Nanobody design against thioredoxin domain-containing protein 9

This site on thioredoxin domain-containing protein 9 mixes oily side chains with charged ones, many of them lysines and arginines, across helices, strands and loops. A binder has to cover the nonpolar surface without stranding polar groups away from water. Structures and outcomes here all come from computation, and none has been checked by experiment.

Target sequence: MLQLKDQLQQLNDHQLKGYGTYCEIKKEKDLLDLTVKERNVIVHFFKADFKLCKLMDSHLEALAEKHFGTKFAKVSVEVAKFCVGKFGIKVLPAILVFIDAKYKDRIIGFEELGNNENFTTEMLERRLAKSGVILLPDVQPQENKTLLGYDRRKPDEESDDEDY

Starting nanobody: QVQLQESGGGLVQTGGSLRLSCKASGRTSDIFRMAWSRQAPGKQREFVASIWTAGDYPYYSGSVKGRFTVSRDNAKETVYLQMNDLKPEDSAVYYCAALVVPPDSSGGSNADYWGRGTQVTVSS

In silico complex, binder last:
Amino acid sequence: MLQLKDQLQQLNDHQLKGYGTYCEIKKEKDLLDLTVKERNVIVHFFKADFKLCKLMDSHLEALAEKHFGTKFAKVSVEVAKFCVGKFGIKVLPAILVFIDAKYKDRIIGFEELGNNENFTTEMLERRLAKSGVILLPDVQPQENKTLLGYDRRKPDEESDDEDY
Amino acid sequence: QVQLQESGGGLVQTGGSLRLSCKASGRTSDIFRMAWSRQAPGKQREFVASIWTAGDYPYYSGSVKGRFTVSRDNAKETVYLQMNDLKPEDSAVYYCAALVVPPDSSGGSNADYWGRGTQVTVSS
């Protein structure tokens, strides 16, 4: 009874925060705040006239409805100029992944999705699960590198995923 | 690699103020965000404040919002934590952290870099 009540309260809190939907962020400050205050965050950087970004939108919207524990958002590159510069976003669509306020992964264009626009929602889902930002039963998150060569240093107790 | 050095800790009376500094050196251009965390004896490390290297995007934990201010001096590669209206529960070792963007072609590490910490003690 008490554990069920706590789970229902958590679900209600997530619905109030917009989990389960895929929303556009209109101000870069709100993007920066989102990545710090929410545990699992996926951000799609888009340009309004770019057909491939609209294709990515359709996949991410479906995943947002499925993965209720993860915040899915998009932002125009015209709005997020600091992030575009700092993270070197030069090819669209681009997805950045933040977990526990840390930058953990990126997906740029379609290179890791069969290198063409005909990828499935499941292909994107499995690729995102490798970062740990969403959970699938048969996918283990990669710790020491991203598909782009990221090396995650967590050999002992010196890392604290909740401190920033 | 990024190295961090905290300074400015010490003993202060309740209601007093301290200013902590964290100087970053090494590959500081990879840093996208600097953060302060703290750990009191017997407790888990907790987030205090952070600032993106874009300057004016601070974020605070609820326990310090309104009392603490984080800021950054771009020319000195230094982040500050101005702590006002200090309370005994603010006593802790304060740690500075740097969050980095790895290089594009990387076999490099995704590392949070941490300083050694500086002690803040607030007496009644």

Numbering runs sequentially along each chain, without an antibody scheme. Each trial applies swaps to the incumbent, the best design so far, and is compared with it.

Trial 1 is R33G/P102L. The binder's R33, in CDR1, lies against target V36 and A101 and hydrogen-bonds to the backbone of target A101 and Y164, while its P102, in CDR3, rests on target Y103. Once the pair is introduced, the predicted interaction weakens sharply. No reliable pose emerges, and the starting design stays. Glycine can supply neither arginine's packing nor its side-chain hydrogen bonds, a plausible cause, though the two swaps are not separated.

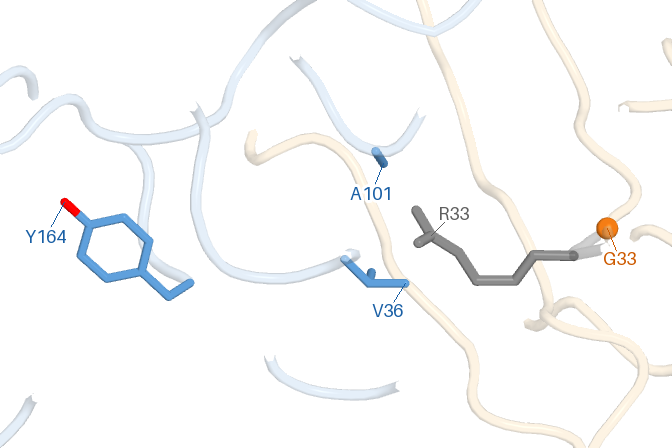
R33G near target V36, A101 and Y164, with the old side chain gray, the new one orange and target residues blue. Here and below, any dashes link polar atoms that lie close in one sampled model; the text follows the consensus of the predictions, so the two can differ.

Trial 2 is V101Y, replacing a CDR3 valine that sits against target F87 and Y103. Upon this swap, the complex is predicted to form far less readily. The model cannot place the binder with confidence, and the swap is dropped. The space beside those aromatic rings may be too tight for tyrosine.

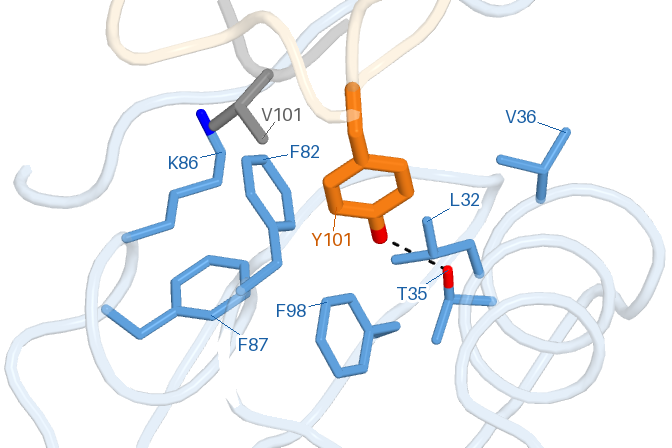
V101Y with target residues including F82, K86, F87 and F98.

Trial 3 makes a smaller change, V101I, at the same contact with target F87 and Y103. Following it, the complex shows impaired predicted binding, so valine stays. Isoleucine keeps both contacts and reaches target K86, but the pose shifts and binder W52 loses target V36. Together with the tyrosine result, this suggests that extra bulk here disturbs the fit elsewhere.

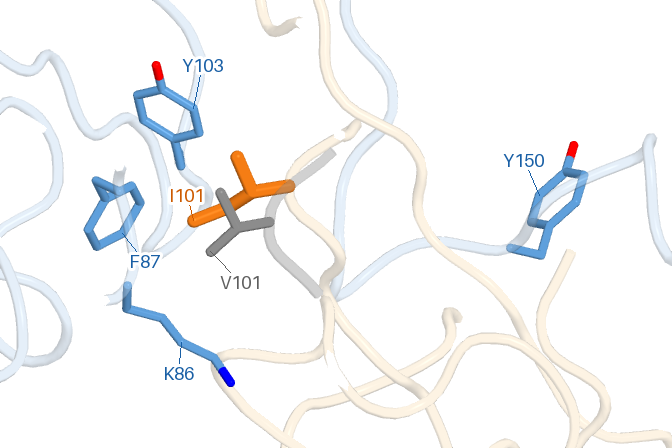
V101I with target K86, F87, Y103 and Y150.

Trial 4 is T53Q in CDR2, where threonine only grazes target F82 and K86. Once it is introduced, the predicted interaction is essentially unaltered, and the swap is not kept. The pose moves and glutamine merely brushes F82, so neither side chain appears to contribute much.

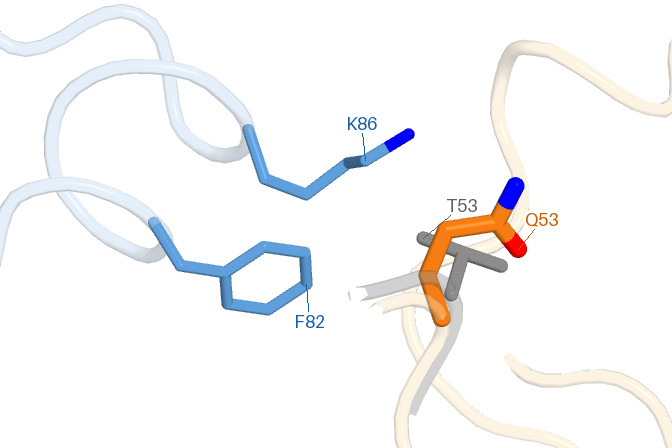
T53Q with target F82 and K86.

Trial 5 is F32W/S109E. The binder's F32, in CDR1, nestles against target K86, F87 and Y103, and its S109, in CDR3, just reaches target R153. Upon these swaps, the modelled complex forms much less readily. There is no dependable pose, and both are discarded. Tryptophan could crowd a well-filled spot, but the new glutamate may also be responsible.

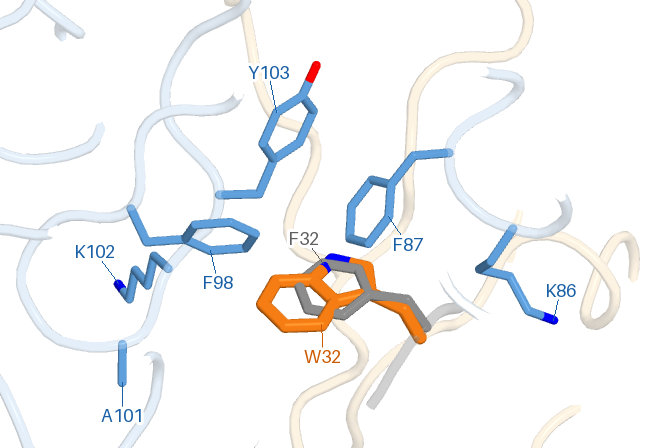
F32W with target residues including K86, F87 and Y103.

Trial 6 is Y57Q, replacing a CDR2 tyrosine that covers the helical target residues K29 and L32. Following the swap, predicted binding is severely impaired. The binder finds no convincing placement, and tyrosine stays. Glutamine probably cannot replace the broad ring that lies against leucine and the hydrocarbon stem of lysine.

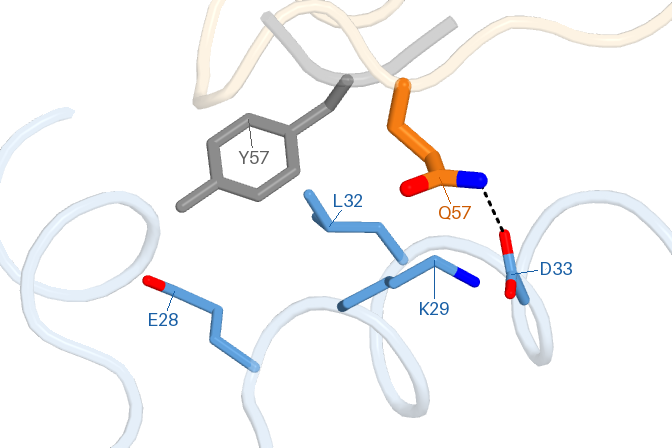
Y57Q with target E28, K29, L32 and D33.

Trial 7 is S50R/Y57F, both in CDR2. The binder's S50 lightly touches target V36, and its Y57 covers target K29 and L32. Once both are introduced, the predicted interaction weakens greatly. No trustworthy pose results, and neither is kept. Phenylalanine preserves the ring, so fitting a long, charged arginine beside V36 may be the difficulty, but a need for the tyrosine hydroxyl cannot be excluded.

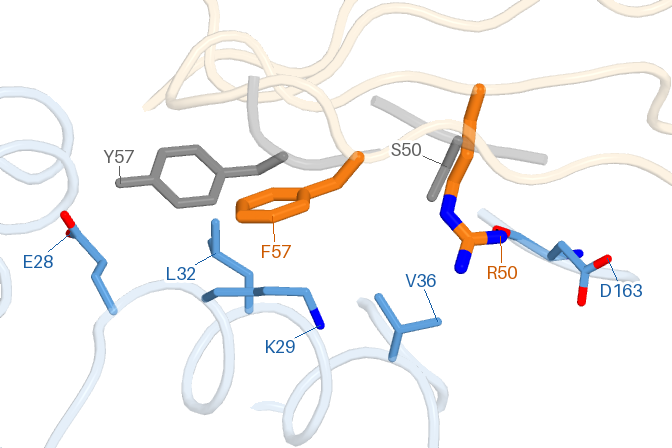
S50R/Y57F with target residues including K29, L32 and V36.

Trial 8 is A97E at the base of CDR3, where alanine has no lasting contact with the target. Upon this swap, the complex is predicted to form more readily, and the design becomes the incumbent. The pose adjusts and glutamate makes a salt bridge with target K102. The gain probably comes from giving an idle position a charge that complements this lysine.

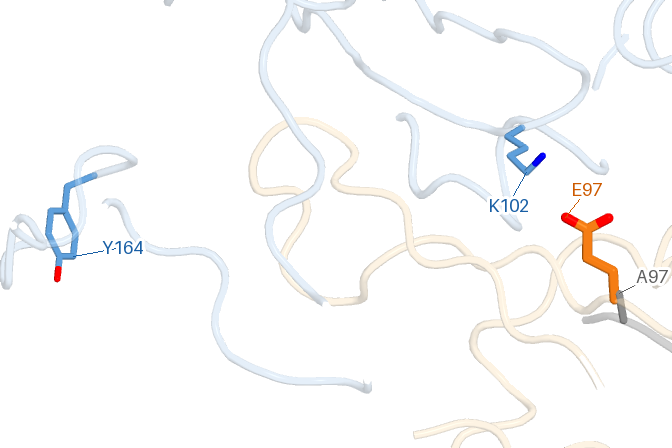
A97E with target K102 and Y164.

Trial 9 is G107R/N110S in CDR3. The binder's G107 skims target K104, D105 and R106, while its N110 leans on target K104 and hydrogen-bonds through its backbone to target N144. Following the swaps, the complex shows improved predicted binding, and both are carried forward. Arginine finds no steady partner, but serine lies against target Y103 and bonds to its backbone, including a main-chain-to-main-chain link. Binder G108 gains a similar link to target D105. The loop seems to pair better with the target strand, although neither swap can be credited alone.

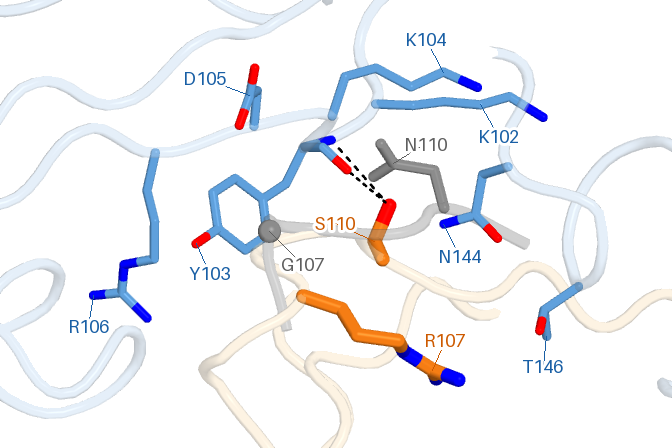
G107R/N110S with target residues including Y103, K104, D105, R106 and N144.

Trial 10 is F32Y, at the binder ring that contacts target K86, F87 and Y103. Once it is introduced, the predicted interaction strengthens, giving a new incumbent. In a shifted pose, tyrosine retains that packing and adds a hydrogen bond to the backbone of Y103. The hydroxyl likely supplies a polar anchor with little extra bulk, unlike the larger tryptophan of trial 5.

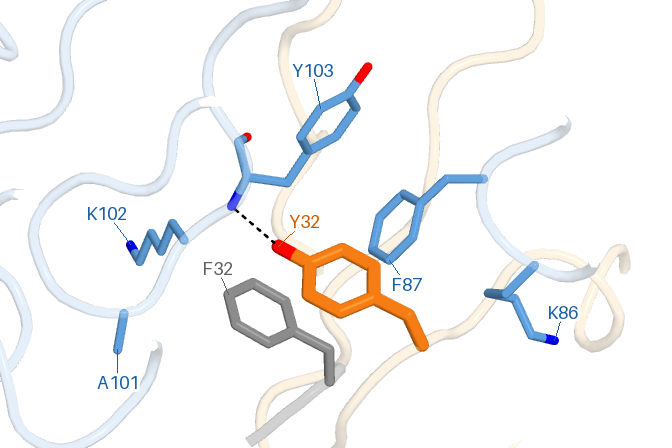
F32Y with target residues including K86, F87 and Y103.

Trial 11 is S50G/P102L. The binder's S50 is at the edge of target V36, and its P102 rests on target Y103. Upon the swaps, the modelled complex forms about as readily, and the incumbent stands. Neither new residue holds a contact. As the pose moves, binder Y95 meets target P155 and binder R107 nears the like-charged target R127. Binder W52, Y59 and E97 lose target F87, K37 and K102, respectively. These changes do not explain the even result, but tolerance of P102L here points toward R33G as the likelier problem in trial 1.

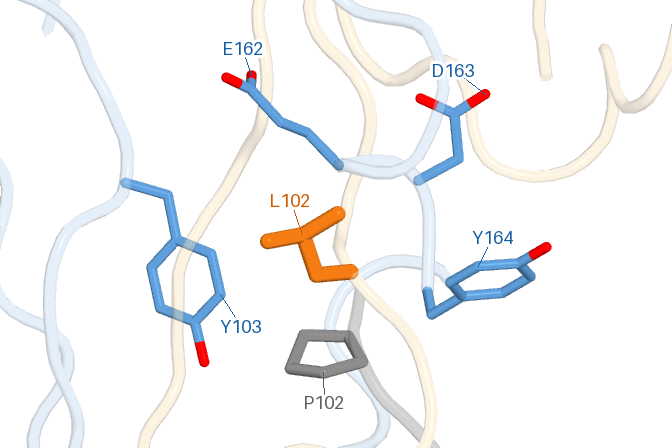
P102L with target Y103, E162, D163 and Y164.

Trial 12 is G108L, replacing the CDR3 glycine whose backbone bonds to that of target D105. Following the swap, predicted binding is about unchanged, and glycine stays. The pose shifts and leucine lies against D105 without the hydrogen bond, perhaps trading one modest contact for another.

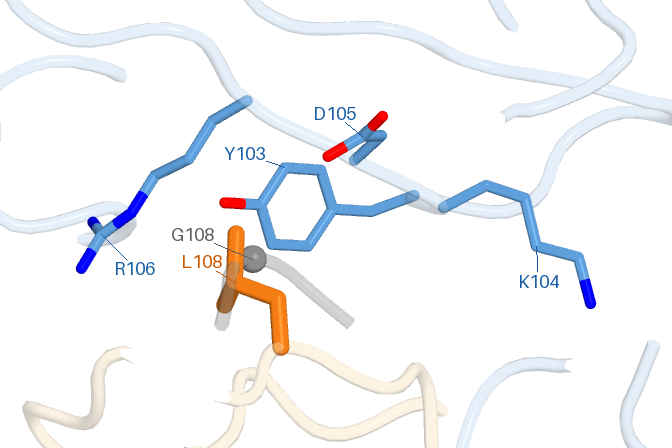
G108L with target Y103, K104, D105 and R106.

Trial 13 is S105E/S109T in CDR3. The binder's S105 hydrogen-bonds through its backbone to target R106, and its S109 grazes target Y103, K104 and N144. Once they are introduced, the predicted interaction stays much the same, and neither is kept. In the altered pose, glutamate has no stable partner and threonine only brushes target K104 and T146. Placing an acid near basic residues does not guarantee a salt bridge.

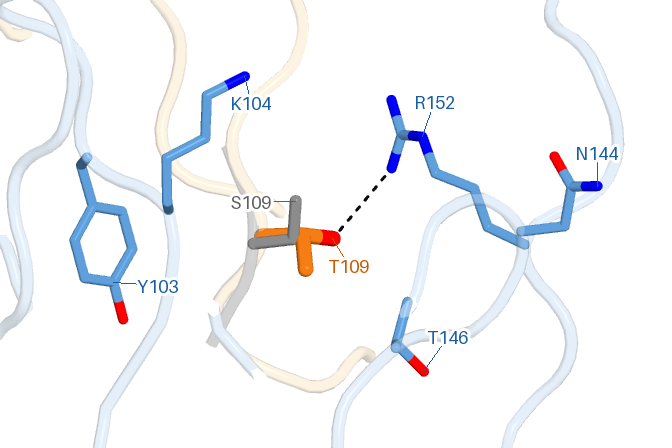
S109T with target residues including Y103, K104, N144 and T146.

Trial 14 is R33I/S50D. The binder's R33 lies against target V36 and A101 and bonds to the A101 backbone, while its S50 just touches V36. Upon these swaps, the complex is predicted to form far less readily, and both are dropped. The pose changes, with isoleucine meeting target F82 and aspartate forming a salt bridge with target K86. Binder E97 loses its bridge to target K102, and binder V101 loses its contact with K86. The new ion pair apparently cannot make up for the lost contacts. Both replacements of R33 accompany large setbacks, though neither is tested alone.

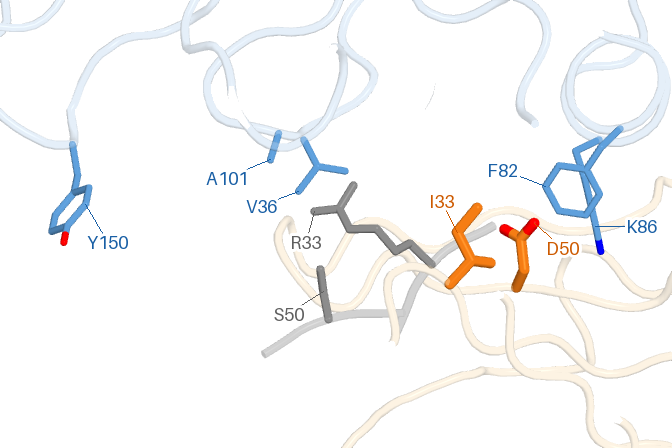
R33I/S50D with target residues including V36, F82, K86 and A101.

Trial 15 is P102R/G108P. The binder's P102 rests on target Y103, and its G108 shares a backbone hydrogen bond with target D105. Following the swaps, the complex shows improved predicted binding, and this design becomes the incumbent. Arginine has no steady contact, while the new proline lies across target Y103, K104 and D105. In the shifted pose, binder S106 bonds to the backbone of target K86 and packs against target F87. Binder V101 trades target K86 for Y103, and binder D112 loses packing against target K102. Proline may hold the loop in a useful shape, although the pair does not isolate that effect.

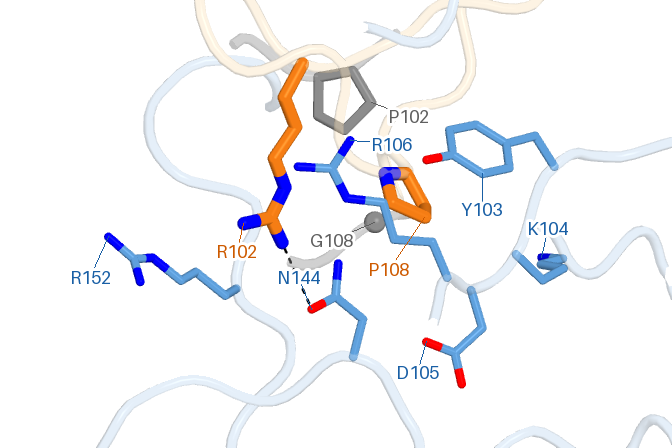
P102R/G108P near target residues including Y103, K104 and D105, with the old binder laid onto the new pose.

Trial 16 is P108A, replacing the binder proline that spans target Y103, K104 and D105. Once it is introduced, the predicted interaction weakens, so proline stays. Alanine keeps Y103 and D105 but loses K104, and the pose shifts. Binder V101 and D112 regain their packing against target K86 and K102, but binder S106 loses its contacts with target K86, F87 and Y103. This supports a role for the proline ring in both packing and positioning the loop, which leucine and alanine may be unable to match.

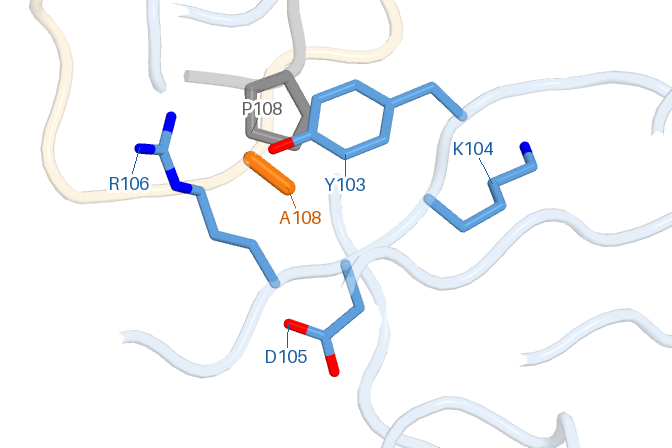
P108A with target Y103, K104, D105 and R106.

The best design overall comes from trial 15 and carries F32Y/A97E/P102R/G107R/G108P/N110S. Its interface is modelled with confidence, and its predicted binding is far better than that of the start.

Final nanobody: QVQLQESGGGLVQTGGSLRLSCKASGRTSDIYRMAWSRQAPGKQREFVASIWTAGDYPYYSGSVKGRFTVSRDNAKETVYLQMNDLKPEDSAVYYCEALVVRPDSSRPSSADYWGRGTQVTVSS

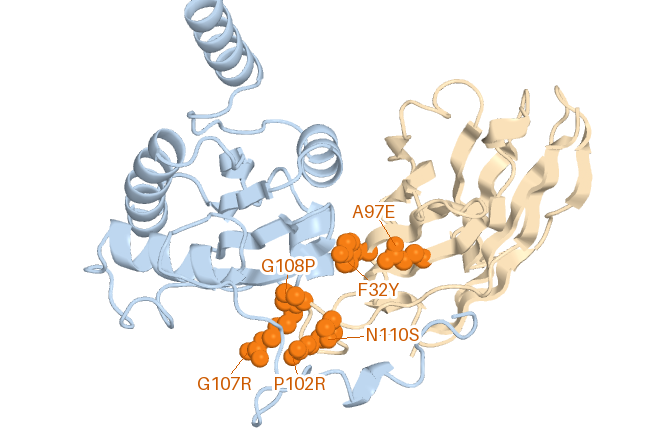
The whole final complex, with the target pale blue, the binder pale orange and side chains that differ from the start as orange spheres.

Against this target, the predictions favor close nonpolar packing supported by backbone hydrogen bonds. Binder W52, A54, Y57 and Y59 cover the helical surface formed by target K29, L32, V36, K37, F82 and F87, and of these only position 57 is tested, where tyrosine is preferred. Around target K86, F87 and Y103, the favored binder residues are tyrosine at 32, with a ring and a hydroxyl, and a compact valine at 101. Binder R33 appears worth keeping for its reach to the target A101 backbone. Acidic side chains at binder 97 and 112 complement target K102, and proline at binder 108 suits the strand from target Y103 to D105, apparently helping binder S106 settle against the target.

The predictions discourage enlarging binder V101 or replacing the ring at 57 with glutamine. With less certainty, because the swaps come in pairs, they also discourage removing binder R33, putting tryptophan at 32 or placing a charge at 50. The binder's arginines at 102 and 107 have no demonstrated benefit of their own, and the latter ends up beside the like-charged target R106.